# Tuning a nanobody against a Roseivirga DUF4142 protein

The starting design is a 121-residue nanobody set against a mostly loop-built patch of its target, a DUF4142 domain-containing protein from an unclassified Roseivirga. The target chain shown may be just one domain.

Target sequence: MTLVQAQSNKEAEADSVVFFYASLKMRGGLNVVSPIDSVSLPKKGIKQELFKLNASNRLRFVKFAQKELGDPTLSAKINNRTNILEANGDLRQLKSDLDKFLSQNKGNVYNLLNFIFTKPGGEKALKKETRYE

Starting nanobody: QVQLQESGGGLVQPGGSLRLSCAASGRILRIYGMSWFRQAPGKEREFVAVAWGDGGDTFYADSVQGRFTVSRDDAKNTVYLQMNSLKPEDTAVYYCAILARSSSQGVRLYWGQGTQVTVSS

Numbering runs sequentially along each chain, with no antibody scheme. The structures and every effect on binding come from computational prediction, not from measurement.

In CDR1, Y32 lies against target L30 and hydrogen-bonds to target N108. In CDR2, W52 rests on target M26, R27 and D71, while D57 forms a salt bridge with that same arginine. CDR3 spreads L99, V107 and L109 over a hydrophobic patch made by target L30, L69 and Y110. The framework joins in too, with F47 on target G70 and E44 paired with target K67.

Mutations are always in the nanobody, and each variant is built on the running best and compared with it.

## Y32->V + R101->M + V107->S

Y32 bridges target L30 and N108. R101, in CDR3, lies on target G107 and hydrogen-bonds to the target's N108 and K106 backbone. V107 touches target L30, V109 and Y110.

Predicted affinity falls sharply, and the model cannot place the variant reliably. Losing side-chain hydrogen bonds while putting a small polar serine on a hydrophobic patch is probably too much at once.

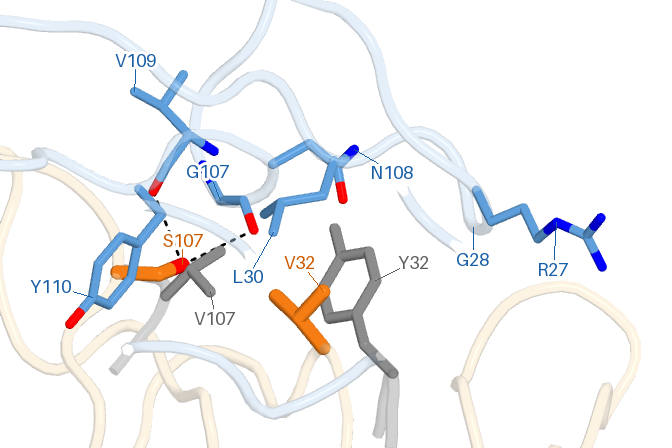
V107->S and Y32->V near target L30, N108 and Y110, with old side chains in gray, new ones in orange and target residues in blue. Each close-up shows one of several predicted models, with close polar atoms joined by dashes; the text counts only contacts that most of the models share.

## D54->Y + D57->Q + R108->W

D54, in CDR2, only grazes target G28, and R108, in CDR3, only grazes target Y110. D57 holds the salt bridge to target R27.

The modelled interaction gets much weaker, with no dependable binding geometry. Neutral glutamine cannot keep the salt bridge, though the two bulky additions could also be responsible.

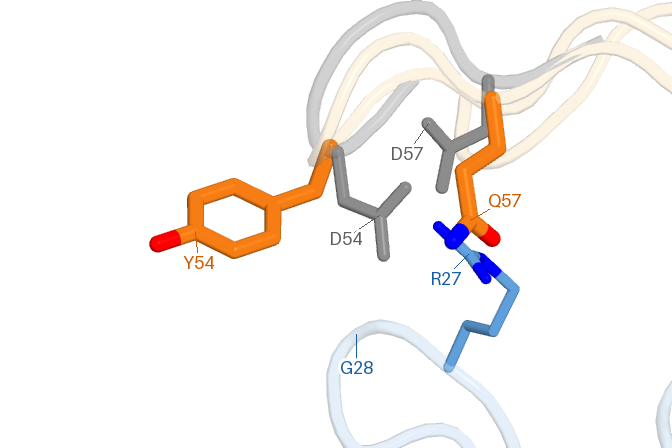
D57->Q and D54->Y by target R27 and G28, with the variant laid onto the earlier pose.

## Y32->I + R101->M

Both original residues hydrogen-bond to target N108. Y32 also covers target L30, and R101 reaches target K106 and G107.

The pair is expected to reduce affinity, and the pose becomes uncertain. Neither new side chain offers a comparable hydrogen bond. The loss is milder than in the first variant, which may reflect keeping V107 or having isoleucine rather than valine at 32.

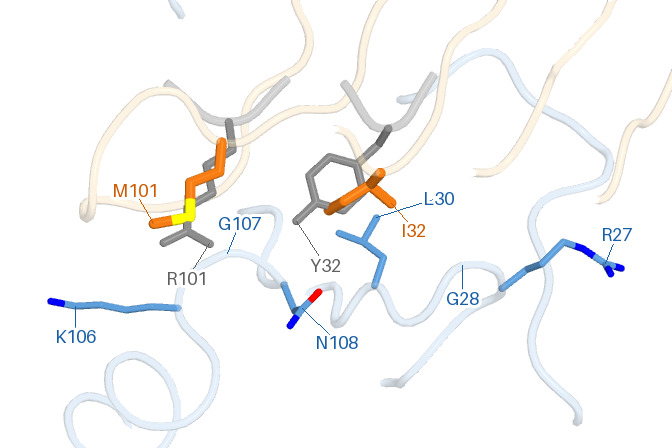
Y32->I and R101->M beside target L30, K106, G107 and N108.

## Y32->W + D57->G + L109->P

This variant changes Y32 at target L30 and N108, D57 at target R27, and CDR3's L109, which sits against target E68, L69 and Y110.

The combination is computed to be unfavorable and yields no trustworthy complex. Tryptophan lacks tyrosine's hydroxyl, glycine drops the charge and proline constrains the backbone, so any of them could contribute.

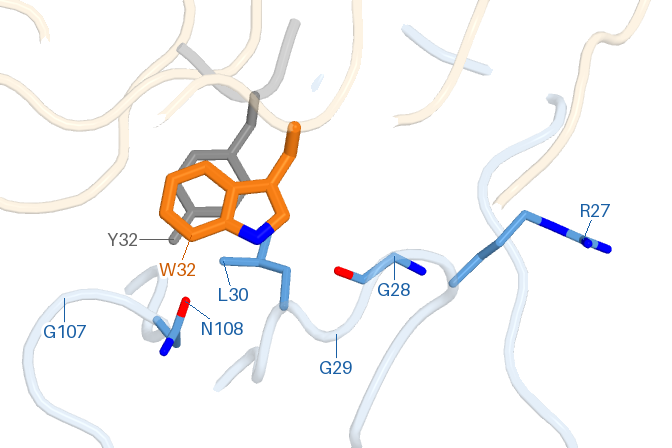
Y32->W near target G28, G29, L30 and N108.

## Y32->P + V107->P + R108->K

Y32 and V107 both lean on target L30, with V107 also meeting target V109 and Y110. R108 just brushes that tyrosine.

This set is predicted to be very damaging, leaving the nanobody's position unresolved. Lysine is a conservative swap, so the likelier culprits are the prolines, which may distort two contacting loops.

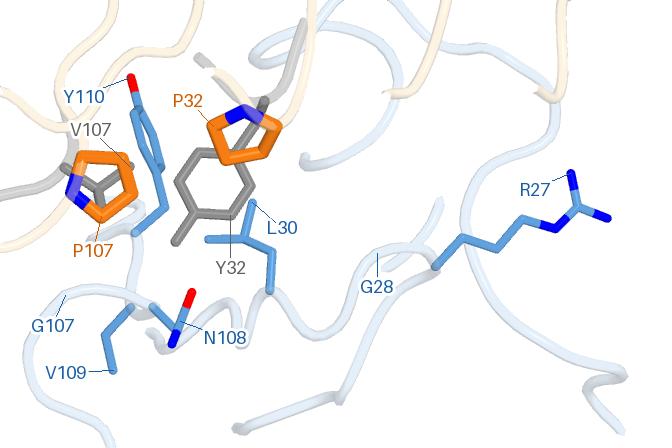
V107->P and Y32->P around target L30, N108, V109 and Y110.

## D57->W + R108->F

D57 is the charged partner of target R27, while R108 has little contact beyond the edge of target Y110.

Predicted affinity drops, and no convincing pose emerges. An aromatic ring can stack on arginine, but there is no sign here that it substitutes for the salt bridge. The phenylalanine's share of the loss is unknown.

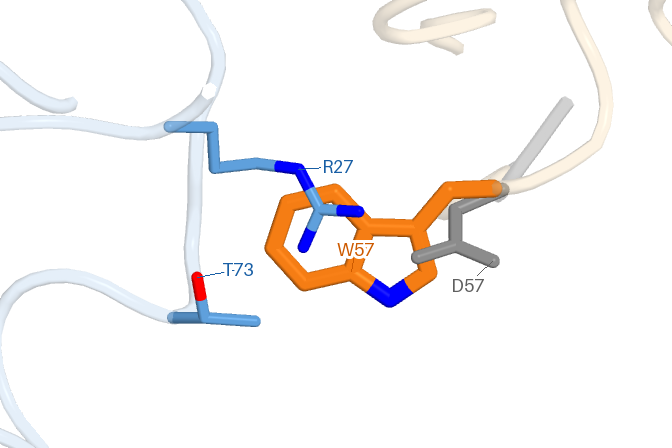
D57->W near target R27 and T73, with the variant laid onto the earlier pose.

## D54->Y + F59->L

Both sites are in CDR2, where D54 skims target G28 and F59 rests on target T73.

The modelled interaction gets weaker, and the docking is unreliable. Tyrosine may be too bulky at 54, or leucine may trim a contact without offering a new one. The contacts do not settle which.

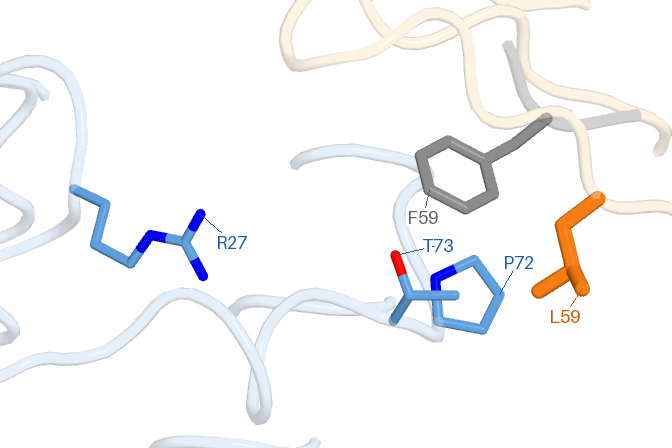
F59->L next to target R27, P72 and T73.

## Y32->I + W52->M

Two aromatics are replaced: Y32, on target L30 and N108, and W52, on target M26, R27 and D71.

A large loss of affinity is expected, and the model finds no clear placement. Both replacements are hydrophobic, so ring shape or hydrogen bonding may matter more here than hydrophobicity alone.

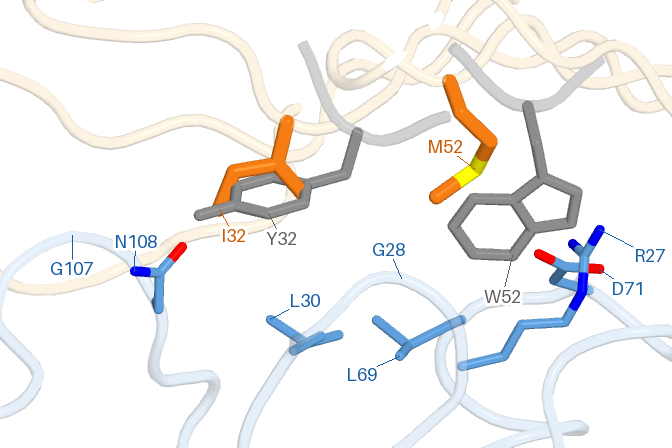
W52->M and Y32->I among target R27, L30, D71 and N108.

## V50->R + F59->D + R101->Y

V50, in CDR2, hardly reaches target G70, and F59 lies on target T73. R101 makes its hydrogen bonds along the target's K106 to N108 loop.

Predicted affinity rises sharply, and this variant becomes the running best, with all three mutations carried forward.

The nanobody settles into a shifted pose. R50 hydrogen-bonds to target T73, D59 forms a salt bridge with target R27, and Y101 lies against target G107. Y32 gains contact with target G28 and G29, plus a hydrogen bond to the target's G107 backbone. In exchange, R30 loses its hydrogen bond to the target's G28 backbone, W52 leaves target M26, and L99 leaves target L30.

Better polar pairing in CDR2 is a plausible explanation, though no single mutation can take the credit. R101's hydrogen bonds appear dispensable in this setting.

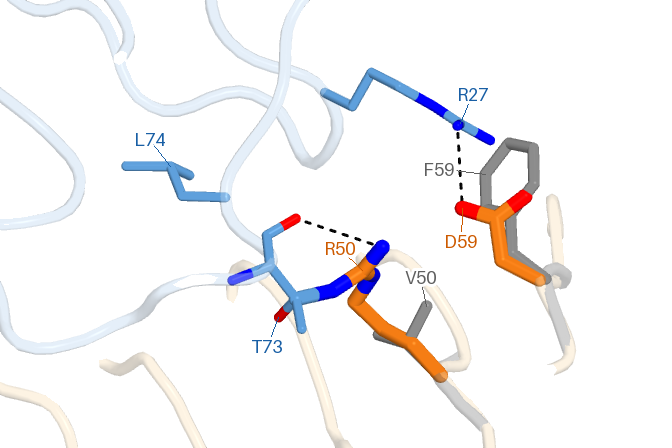
F59->D and V50->R by target R27, T73 and L74, with the old binder laid onto the new pose.

## R50->L + Y101->L + L109->P

In the running best, R50 hydrogen-bonds to target T73, Y101 covers target G107, and L109 touches target D71.

The variant is computed to be strongly unfavorable, with no well-defined pose. It removes a polar contact and an aromatic face, and it also brings a proline that may bend CDR3.

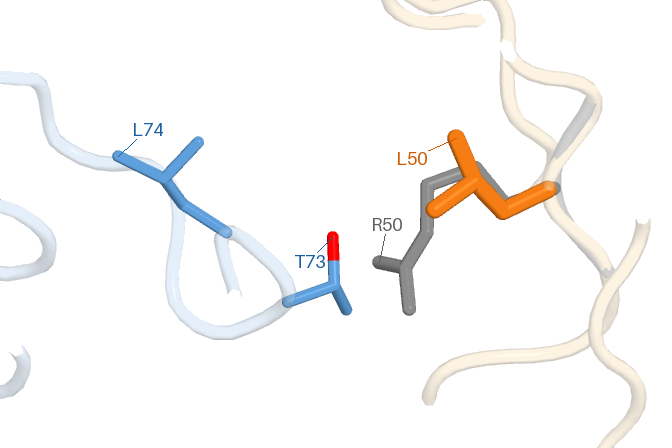
R50->L near target T73 and L74, with the variant laid onto the earlier pose.

## G53->A + V107->I

Each mutation adds one carbon. G53, in CDR2, sits at the fringe of target G28, and V107 contacts target L30 and Y110.

The pair is expected to enhance affinity, and both mutations pass into the new running best.

I107 keeps valine's contacts and extends to target L69, while A53 still only grazes target G28. L109 gains contact with target G70 and a backbone-to-backbone hydrogen bond with target L69, although D54 loses a hydrogen bond to the target's G28 backbone. Fuller coverage of the hydrophobic patch is the likeliest reason, but alanine could also help by stiffening CDR2.

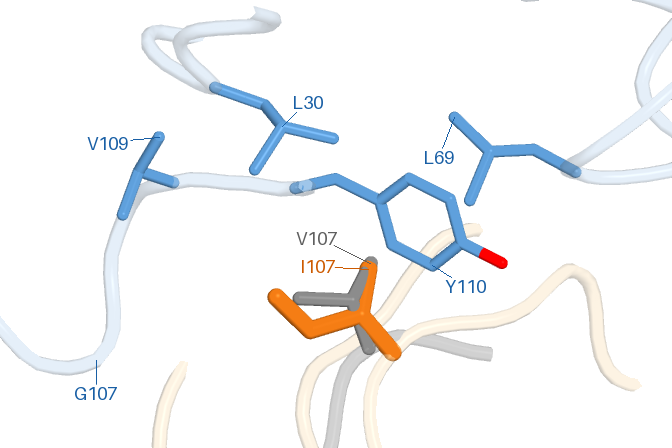
V107->I against target L30, L69 and Y110.

## R50->L + D54->S

R50 now has a salt bridge with target D71 as well as its hydrogen bond to target T73. D54 rests against target G28.

The modelled interaction weakens greatly. The pose moves, and neither L50 nor S54 keeps a consistent contact. Y32 comes off target G28, and framework residue F37 comes off target P72 and T73. Leucine may be a poor fit for this polar spot, but the serine could be involved too.

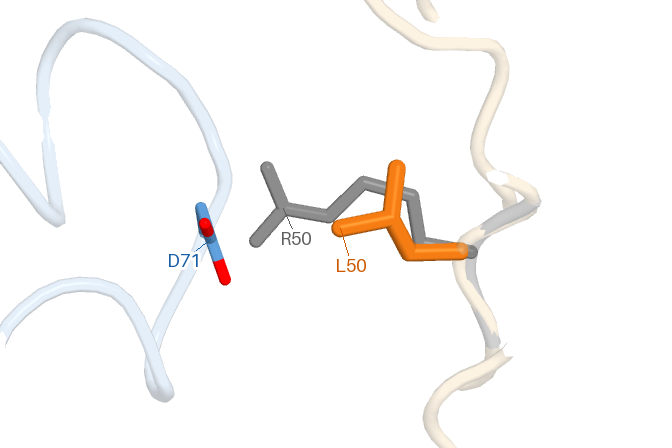
R50->L beside target D71, with the old binder laid onto the new pose.

## D57->A + L99->N + R108->H

D57 pairs with both R27 and K77 of the target. L99 lightly touches target L69, D71 and L74, and R108 brushes target L69.

Predicted affinity falls steeply, and the model loses any firm placement. Alanine removes both salt bridges, the most obvious cost, while asparagine adds polarity near two target leucines.

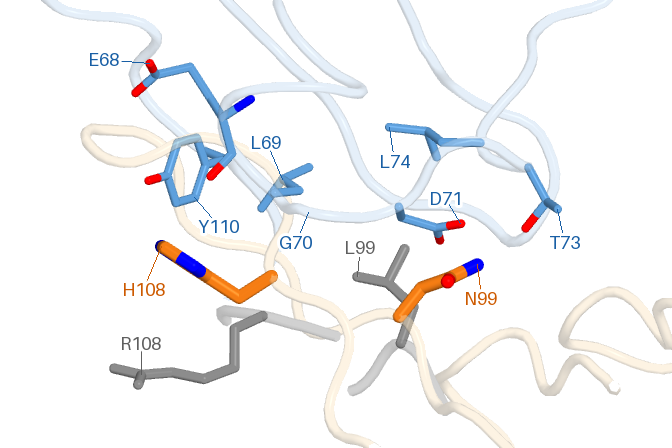
L99->N and R108->H near target L69, D71, L74 and Y110, with the variant laid onto the earlier pose.

## R50->G + L109->F

R50 engages target D71 and T73. L109 lies over target G70 and D71, with its backbone hydrogen-bonded to target L69.

This pair is predicted to be tolerated, with about the same affinity, and the running best is kept.

G50 makes no lasting contact, while F109 covers target G70 and D71 and extends to target P72. W52 loses target L74, and D57 loses its salt bridge to target K77. The larger ring may offset these losses. Either way, arginine at 50 is not indispensable, so its absence may not fully explain the leucine variants.

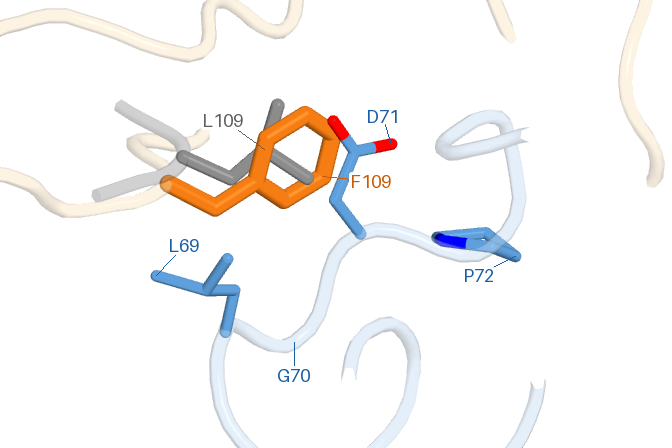
L109->F along target L69, G70, D71 and P72.

## R50->H + Y101->N + L109->I

This variant alters R50 at target D71 and T73, Y101 on target G107, and L109 along target L69 to D71.

It is computed to be highly unfavorable, even though all three positions stay in contact. H50 touches and hydrogen-bonds to target T73 but has no salt bridge. N101 hydrogen-bonds to the target's G107 backbone, and I109 stays on target G70 and D71 without the backbone bond to target L69. D57 also loses target K77.

The previous variant absorbed similar losses, which suggests that the missing ring at 101, or the lack of a compensating ring at 109, makes the difference.

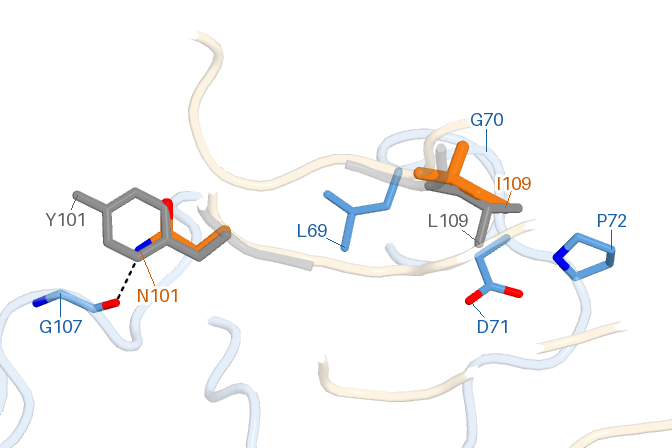
L109->I and Y101->N near target L69, G70, D71 and G107.

## R30->G + W52->E + A53->G

R30, in CDR1, makes glancing contact with target G28, G29 and N108, and A53 with target G28. W52 lies across target R27, L74 and S75.

The changes are expected to reduce affinity severely, and no reliable complex is found. Glutamate might pair with target R27, but it probably cannot replace tryptophan's broad surface. Two new glycines may also loosen the loops.

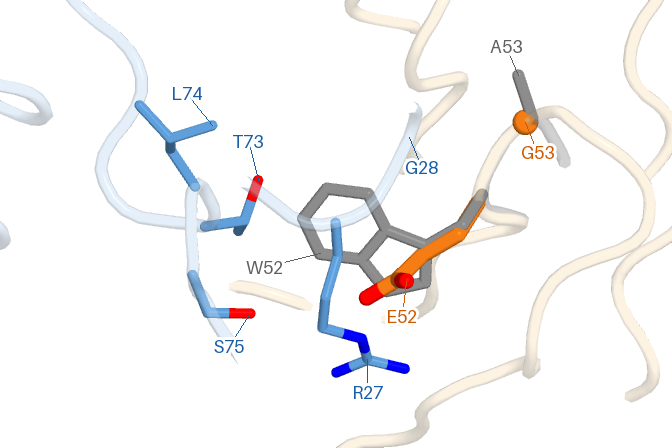
W52->E and A53->G near target R27, G28, L74 and S75, with the variant laid onto the earlier pose.

## The final design and what the target wants

The best design overall carries V50->R + G53->A + F59->D + R101->Y + V107->I. Its predicted affinity is far above that of the start, and its interface is modelled with confidence.

Final nanobody: QVQLQESGGGLVQPGGSLRLSCAASGRILRIYGMSWFRQAPGKEREFVARAWADGGDTDYADSVQGRFTVSRDDAKNTVYLQMNSLKPEDTAVYYCAILAYSSSQGIRLYWGQGTQVTVSS

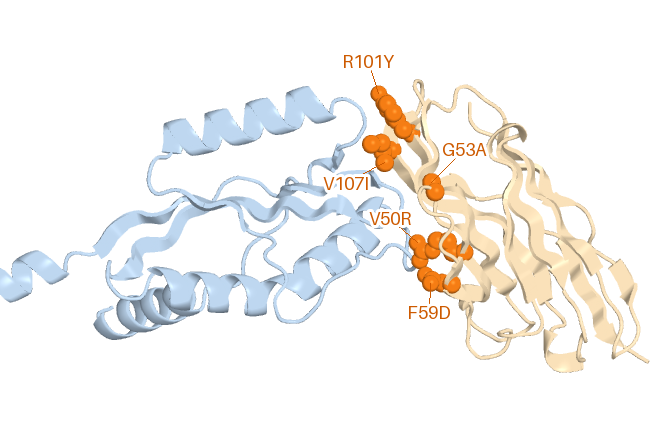
The whole final complex, with the target in pale blue, the binder in pale orange and the side chains that differ from the start as orange spheres.

Every variant changes several residues, so these preferences are inferences. The predictions favor acidic side chains at nanobody positions 57 and 59, both facing target R27, with D57 also reaching target K77. Arginine at 50 suits target D71 and T73, although glycine is tolerated there alongside F109.

They also favor aromatics on the target's loops: Y32 on target G28 to L30, with hydrogen bonds to target G107 and N108; W52 on target R27, L74 and S75; and Y101 on target G107. Framework residues F37 and F47 add contact around target T73.

In CDR3, the preference is for a hydrophobic residue such as isoleucine at 107 to cover target L30, L69 and Y110, and for leucine, or possibly phenylalanine, at 109 along target G70 and D71.

The changes to avoid are those that recur in variants with weaker predicted binding: replacing Y32, W52 or Y101, removing the charge at 57, putting leucine at 50 or tyrosine at 54, and introducing proline at contact positions.